Nanobody variants against a bacterial putative transposase

Target, the putative transposase: MAKRTRHATYNTNYHLVWCPKFRRPVLAGDVGKRLAELLPEYVRALDGEVIDLVVQPDHVHLFASFPPDLAISQIVYRLKGASARQLRKEFPHLKSRLPSLWTRSYYVGTAGNVSAATIQRYIDAQKGR

Starting nanobody (the binder), numbered sequentially rather than by an antibody scheme: EVQLLESGGGLVQAGDSLRLSCAASGRTSSIRRMGWFRQAPGKEREFVAAIFVSFDFAYYADSVKGRFTISRDNAKNTVYLQMNSLKPEDTAIYYCAALTRFIYSLAVDPADWDYWGQGTQVTVSS

Predicted starting complex, target first:
């Protein structure tokens, strides 16, 4: 449900996609399960709401709404940072085998502007990065 | 509760097109994803396509990519499956499904899905 704020009428619904470093399939199993627990907590801490969440072995889809006054780049930076710190603490192989958990980039779309083909091209491009 | 009603099945020739519809009613605001599964005689129900209700984002089984397109009519709580270049192997009962729970994966297992239609028969003759 959209919320009315002092500066805007509606929250913005985002489709966010990002990948582990090198697009390595490190989000399988317990790592992925733990990420699925952490991200909703972090989204709520940023005054957001999770609409849907998909954790694949080599990429994440996050569908979430946020107040329109939050910069999406800051939201992504905080989500990636918090999740990387916690997951590398809980799963030491993510620290010892990877120089960082996530690639530098992300995909963002808004409702009505999401393209499956564009998302797939973004994911394909992350291999080795 | 959510109720789902499929329509549009029939008998067609290989190479033909067919469009299935699934109308959702009841507590439709709780639906997160809608999708299509199919079951051929003697086989397990298998995933065909799904769409995220809040976003124009779809995903497909490999066997149908490029031939089938799932779409949604926002105003009518209806999803469609456009099936092009049909093959005899596409012969099956096609089921509409709705997902209302959080499933933190691409939900391709029938067990992930909460609500089901009765199915509509698609038969593709050679």

All structures and outcomes here are computed predictions, and none has been measured.

1. Q: What happens when the binder's CDR3 takes Ile103 to Phe and Ser105 to Phe? Both original residues graze target Leu53, with Ile103 also near Asp52 and Ser105 near Val54 and Gln56. A: Predicted binding is reduced. Phe105 meets target Val55, but Phe103 gains nothing and binder Phe57 loses target Val114. The added bulk may unsettle the fit.

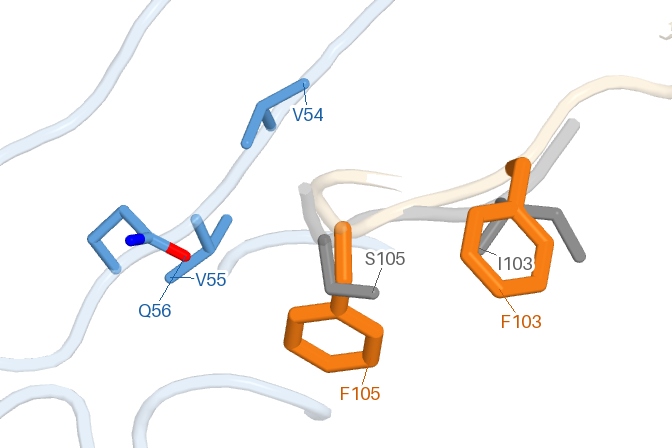
Ser105 to Phe and Ile103 to Phe by target Val54, Val55 and Gln56, with old side chains gray, new ones orange and target residues blue. Dashes in these pictures mark polar contacts in a single prediction; the description keeps to bonds found in a majority of the models.

2. Q: What about Ser54 to Asp in CDR2, with Ile103 to Phe and Ser105 to Thr? Ser54 brushes target Ile51 and Ala111, and the others lie loosely by target Leu53. A: Predicted affinity decreases sharply, and no reliable complex emerges. No single substitution can be blamed.

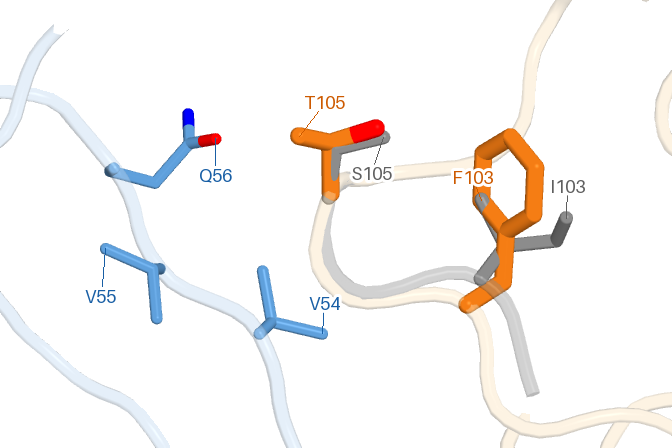
Ser105 to Thr and Ile103 to Phe by target Val54, Val55 and Gln56.

3. Q: How does Phe57 to Leu fare? This CDR2 ring rests on target His15, His61, Val114, Ala116 and Ile119. A: Predicted binding is improved, making this the working design. Leucine trades the histidines for target Phe63 and keeps the rest, while binder Phe55 gains target Thr110 and Val114. A smaller hydrophobic side chain probably lets the loop settle better.

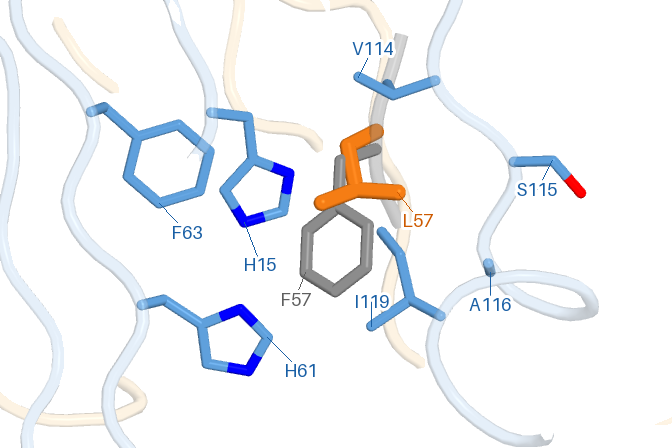
Phe57 to Leu among target His15, His61, Phe63, Val114, Ala116 and Ile119.

4. Q: What follows from Phe52 to Gly, Phe102 to Tyr and Tyr104 to Arg? In CDR2, Phe52 covers target Asp52, Val54 and Phe63. In CDR3, Phe102 touches target Val50, and Tyr104 lies against target Ala36 and Leu53 while hydrogen-bonding to Val55, backbone to backbone. A: The calculation strongly disfavors this variant and cannot place it with confidence. Lost aromatic packing is a plausible cause.

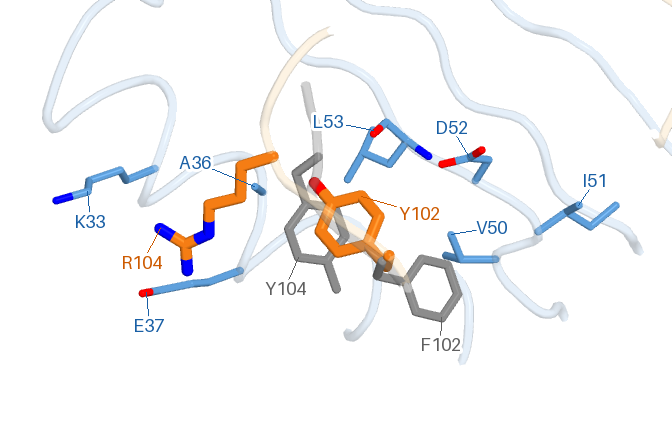
Tyr104 to Arg and Phe102 to Tyr, overlaid on the earlier pose near target Ala36, Val50 and Leu53.

5. Q: And Arg32 to Asn and Arg33 to His in CDR1, with Tyr104 to Arg? Arg32 hydrogen-bonds to the backbone of target Ile51, Arg33 forms a salt bridge with target Asp52, and Tyr104 contacts target Ala36, Leu53 and Val55. A: Predicted affinity is far lower, with no dependable pose. The shorter CDR1 residues may miss their polar partners, although Arg104 could also be responsible.

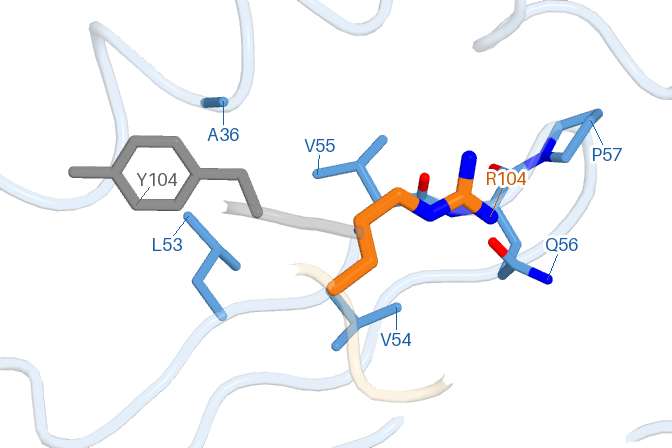
Tyr104 to Arg, overlaid on the earlier pose near target Ala36, Leu53 and Val55.

6. Q: What does Phe55 to Ile do alone? This CDR2 ring spans target Asn13, Tyr14, His15, Ile51, Phe63, Thr110, Ala111 and Val114. A: Predicted binding is greatly reduced, and the placement becomes uncertain. In this setting, isoleucine may cover too little of that broad surface.

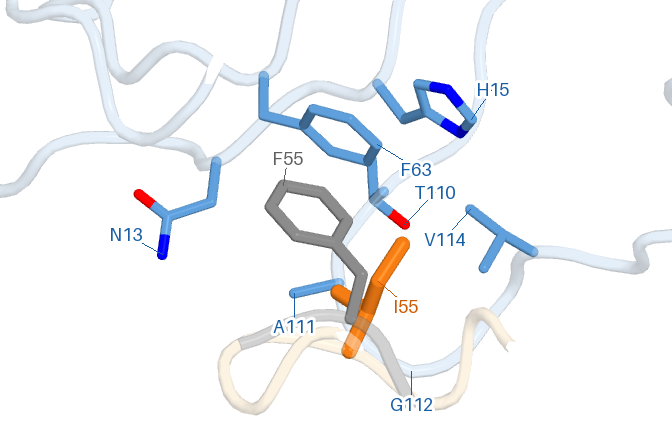
Phe55 to Ile, overlaid on the earlier pose near target His15, Phe63 and Val114.

7. Q: How does Ser54 to Met compare? The serine only skims target Ile51 and Ala111. A: Predicted binding is essentially unchanged, so serine stays. Methionine reaches target Asn13 and Ile51, but restraining its flexible side chain may offset the gain.

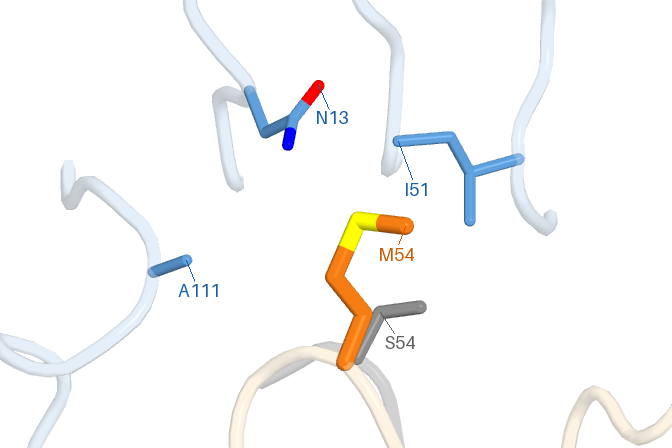
Ser54 to Met beside target Asn13, Ile51 and Ala111.

8. Q: What comes of Ser54 to Asn, Ala58 to Trp and Tyr104 to Ile? Ser54 grazes target Ile51 and Ala111, Ala58 in CDR2 has no lasting contact, and Tyr104 meets target Ala36, Leu53 and Val55. A: The variant is far inferior by the score and lacks a convincing pose. Tryptophan's bulk or isoleucine's branching might interfere, but their effects are not separated.

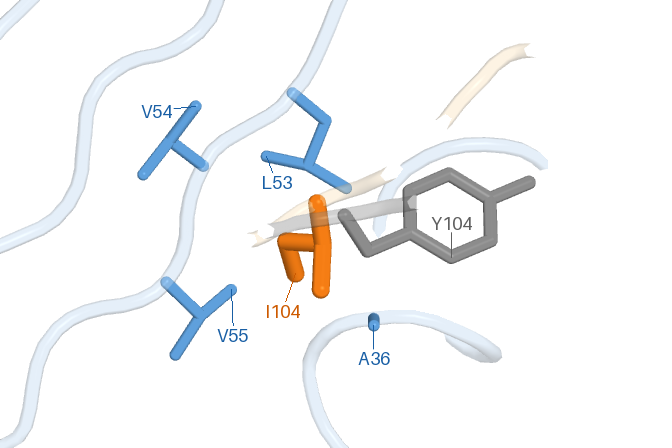
Tyr104 to Ile, overlaid on the earlier pose near target Ala36, Leu53 and Val55.

9. Q: What is the effect of Leu57 to Thr? Leucine nestles against target Phe63, Val114, Ala116 and Ile119. A: Predicted affinity decreases steeply, leaving no trustworthy arrangement. Threonine is probably too short and polar for a hydrophobic patch that accepts phenylalanine and leucine.

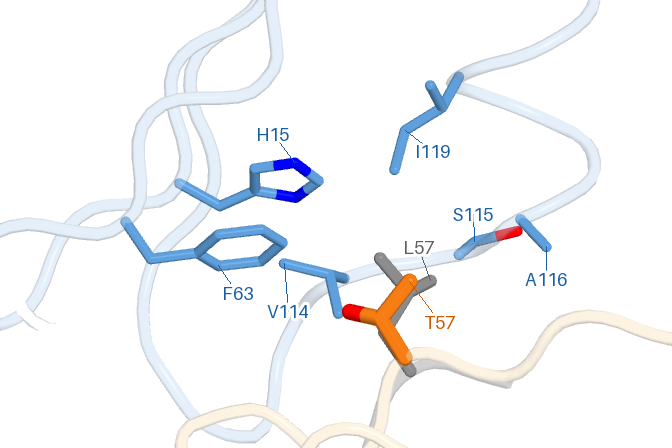
Leu57 to Thr, overlaid on the earlier pose near target Phe63, Val114, Ala116 and Ile119.

10. Q: How do Phe55 to Ile, Phe102 to Val and Tyr104 to Gly fare together? Phe55 covers the broad target surface around His15 and Phe63, Phe102 touches target Val50, and Tyr104 meets target Ala36, Leu53 and Val55. A: The calculation favors this variant, which becomes the working design. Ile55 retains target His15, Phe63 and Val114, and Val102 retains Val50, though binder Leu57 loses target Phe63. Gly104 now hydrogen-bonds to the backbone of target Leu53 as well as Val55. Since Ile55 alone was strongly disfavored, the smaller CDR3 residues seem to compensate, perhaps by fitting closer to the target strand.

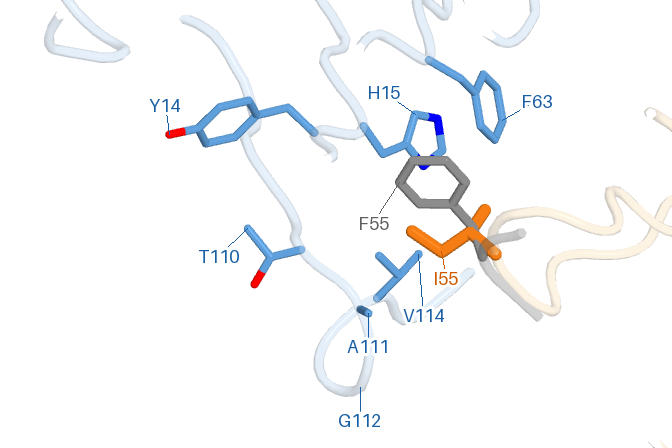
Phe55 to Ile beside target His15, Phe63 and Val114.

11. Q: What happens with Arg33 to Gly? The arginine forms a salt bridge with target Asp52. A: Predicted affinity is much lower. Glycine makes no stable contact and the binder shifts: its Phe52 leaves target Asp52 and Phe63, its Ser54 reaches Phe63, and its Ile55 trades target His15 for Asp52 and His61. The arginine probably steadies this design's pose.

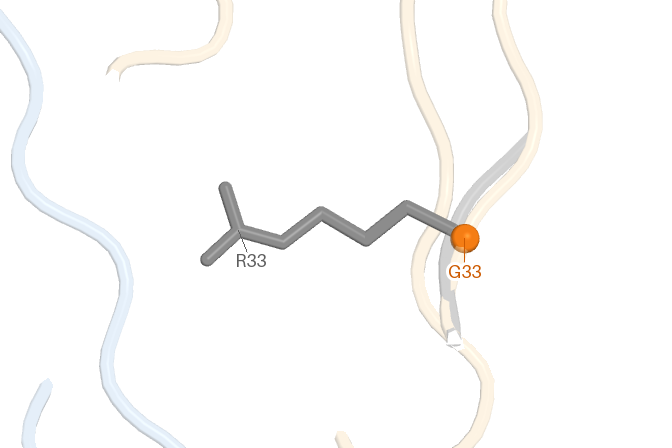
Arg33 to Gly, with the old binder overlaid on the new pose and no target residue near enough to draw.

12. Q: What about Phe52 to Trp with Leu106 to Gln? Phe52 rests on target Asp52, Val54 and Phe63, and Leu106 in CDR3 on target Val54 and Gln56. A: Predicted binding is greatly reduced. Trp52 adds a hydrogen bond to target Asp52 and exchanges Phe63 for His61, while Gln106 keeps leucine's partners. These contacts do not explain the drop.

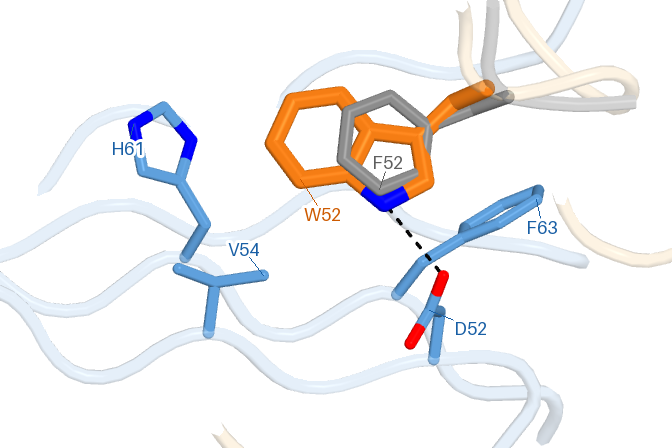
Phe52 to Trp among target Asp52, Val54, His61 and Phe63.

13. Q: What does Leu106 to Gln do by itself? Leucine lies against target Val54 and Gln56. A: Predicted affinity decreases, although binder Arg32 gains a hydrogen bond to the backbone of target Val50. Glutamine keeps only target Gln56, and its amide probably suits Val54 poorly. The larger drop in variant 12 suggests that Trp52 carries its own cost.

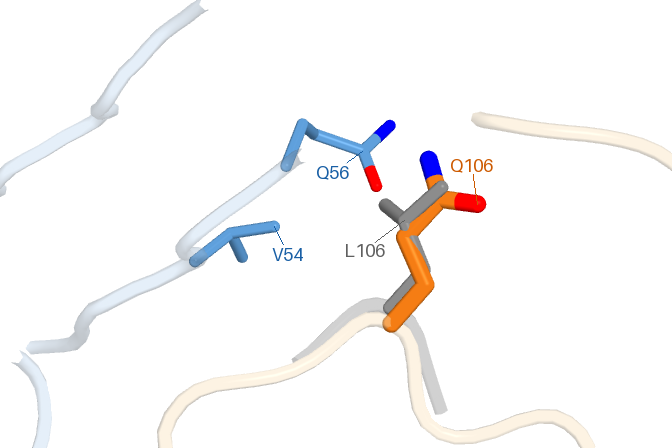
Leu106 to Gln beside target Val54 and Gln56.

14. Q: What follows from Ser54 to Asn and Asp56 to Pro in CDR2? Ser54 brushes target Ile51 and Phe63, and Asp56 has no consistent partner. A: Predicted affinity increases, and both substitutions enter the working design. Asn54 rests on target Phe63, and Pro56 on target Val114, Ser115, Ala116 and Ile119. Binder Ile55 moves from target His15 to Asp52 and His61, and binder Arg32 also meets Asp52. Binder Phe52 loses target Phe63, and the Arg33 salt bridge disappears. Proline's rigid, nonpolar ring plausibly suits the hydrophobic patch, but neither substitution is tested alone.

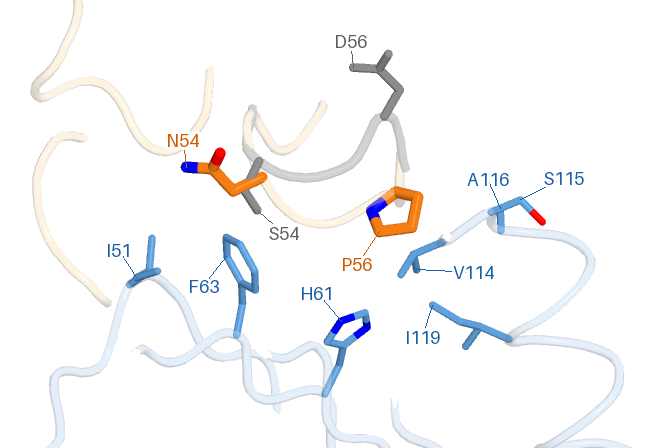
Asp56 to Pro and Ser54 to Asn near target Phe63, Val114, Ala116 and Ile119, with the old binder overlaid on the new pose.

15. Q: How does Leu57 to Ile compare? Leucine now only skims target Val54 and Gln56. A: The variant is inferior by the score, even though isoleucine reaches target His61. Branching beside the backbone, a feature shared with threonine, may suit this loop position poorly.

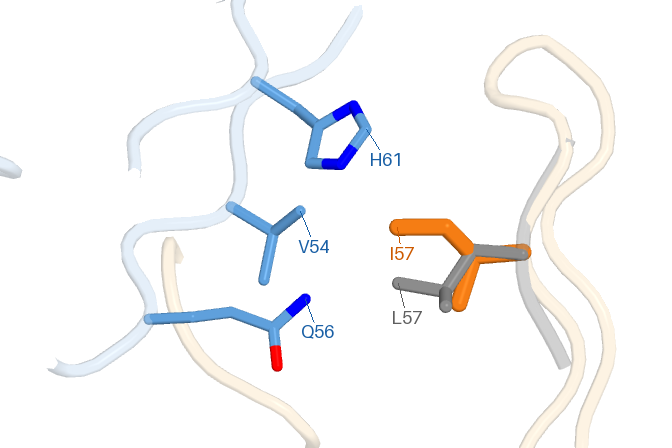
Leu57 to Ile near target Val54, Gln56 and His61.

16. Q: And Phe52 to Tyr? The ring sits on target Asp52 and Val54. A: Predicted binding is about unchanged, so phenylalanine remains. Tyrosine keeps the same partners, and binder Leu57 settles on target Val54. The hydroxyl apparently adds little.

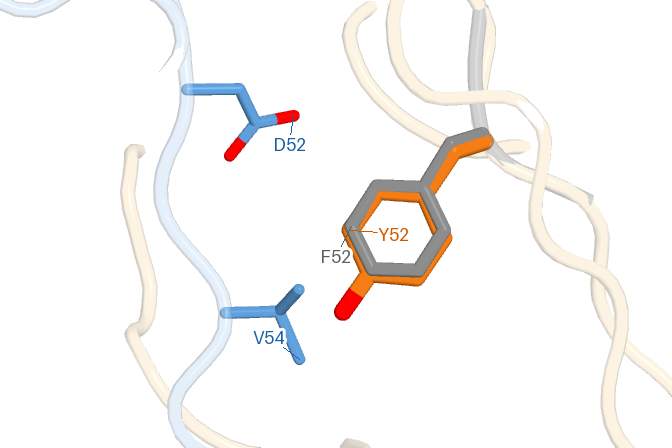
Phe52 to Tyr against target Asp52 and Val54.

17. Q: What comes of Ile55 to Arg, Pro56 to Ala and Leu106 to Val? Ile55 touches target Asp52, Leu53 and His61, Pro56 the target patch around Ala116, and Leu106 target Val54 and Gln56. A: Predicted affinity is far lower, and the binder moves. Arg55 meets target Phe63 and Gly112, Ala56 merely grazes Gly112, and Val106 keeps only target Gln56. Binder Arg33 regains its salt bridge, and binder Phe52 displaces Asn54 on target Phe63. Lost hydrophobic packing probably outweighs these recoveries.

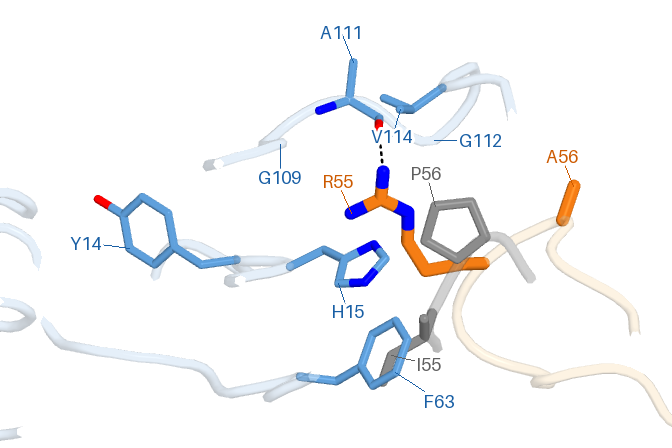
Ile55 to Arg and Pro56 to Ala near target Phe63 and Gly112, with the old binder overlaid on the new pose.

18. Q: What is the effect of Gly104 to Met? Glycine's backbone hydrogen-bonds to those of target Leu53 and Val55. A: The calculation strongly disfavors it and finds no reliable placement. Tyrosine fitted here earlier, but the present pairing may leave little room for a side chain.

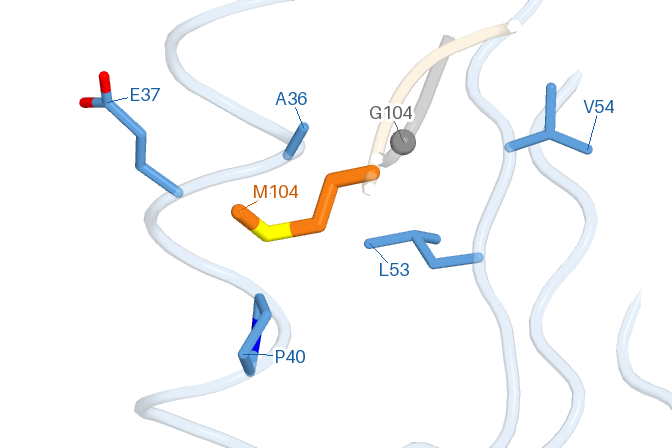
Gly104 to Met near target Ala36, Leu53 and Val54.

The best design overall is variant 14, which differs from the start at Asn54, Ile55, Pro56, Leu57, Val102 and Gly104. Its predicted affinity is far higher, and its interface is modelled with confidence.

Final nanobody: EVQLLESGGGLVQAGDSLRLSCAASGRTSSIRRMGWFRQAPGKEREFVAAIFVNIPLAYYADSVKGRFTISRDNAKNTVYLQMNSLKPEDTAIYYCAALTRVIGSLAVDPADWDYWGQGTQVTVSS

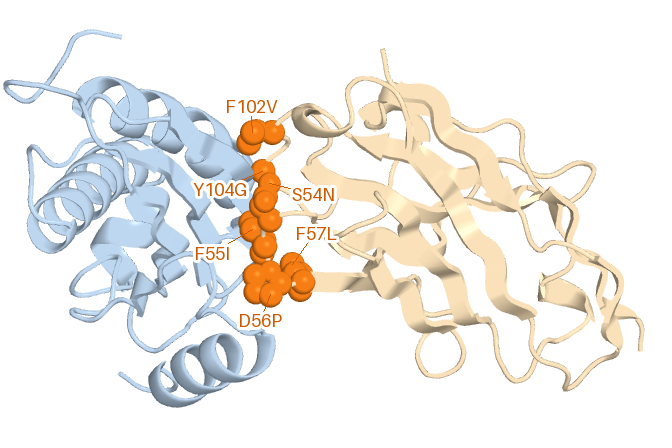
The final complex, with the target pale blue, the binder pale orange and side chains that differ from the start as orange spheres.

Along the target strand from Val50 to Gln56, the predictions favor backbone hydrogen bonds flanked by hydrophobic side chains. Binder Gly104 pairs with target Leu53 and Val55, binder Val102 covers target Val50, and binder Leu106 covers target Val54 and Gln56. Position 52 of the binder takes phenylalanine or tyrosine against target Asp52 and Val54, while binder Arg32 hydrogen-bonds to the backbone of target Ile51.

From the rest of CDR2, they favor compact residues in combination: Asn54 on target Phe63, Ile55 on target Asp52, Leu53 and His61, and Pro56 on the target patch of Val114, Ala116 and Ile119.

The predictions argue against binder substitutions to threonine or isoleucine at 57, glutamine at 106, methionine at 104, glycine at 33 and probably tryptophan at 52. Context matters too, since Ile55 is favored only alongside the smaller CDR3 residues.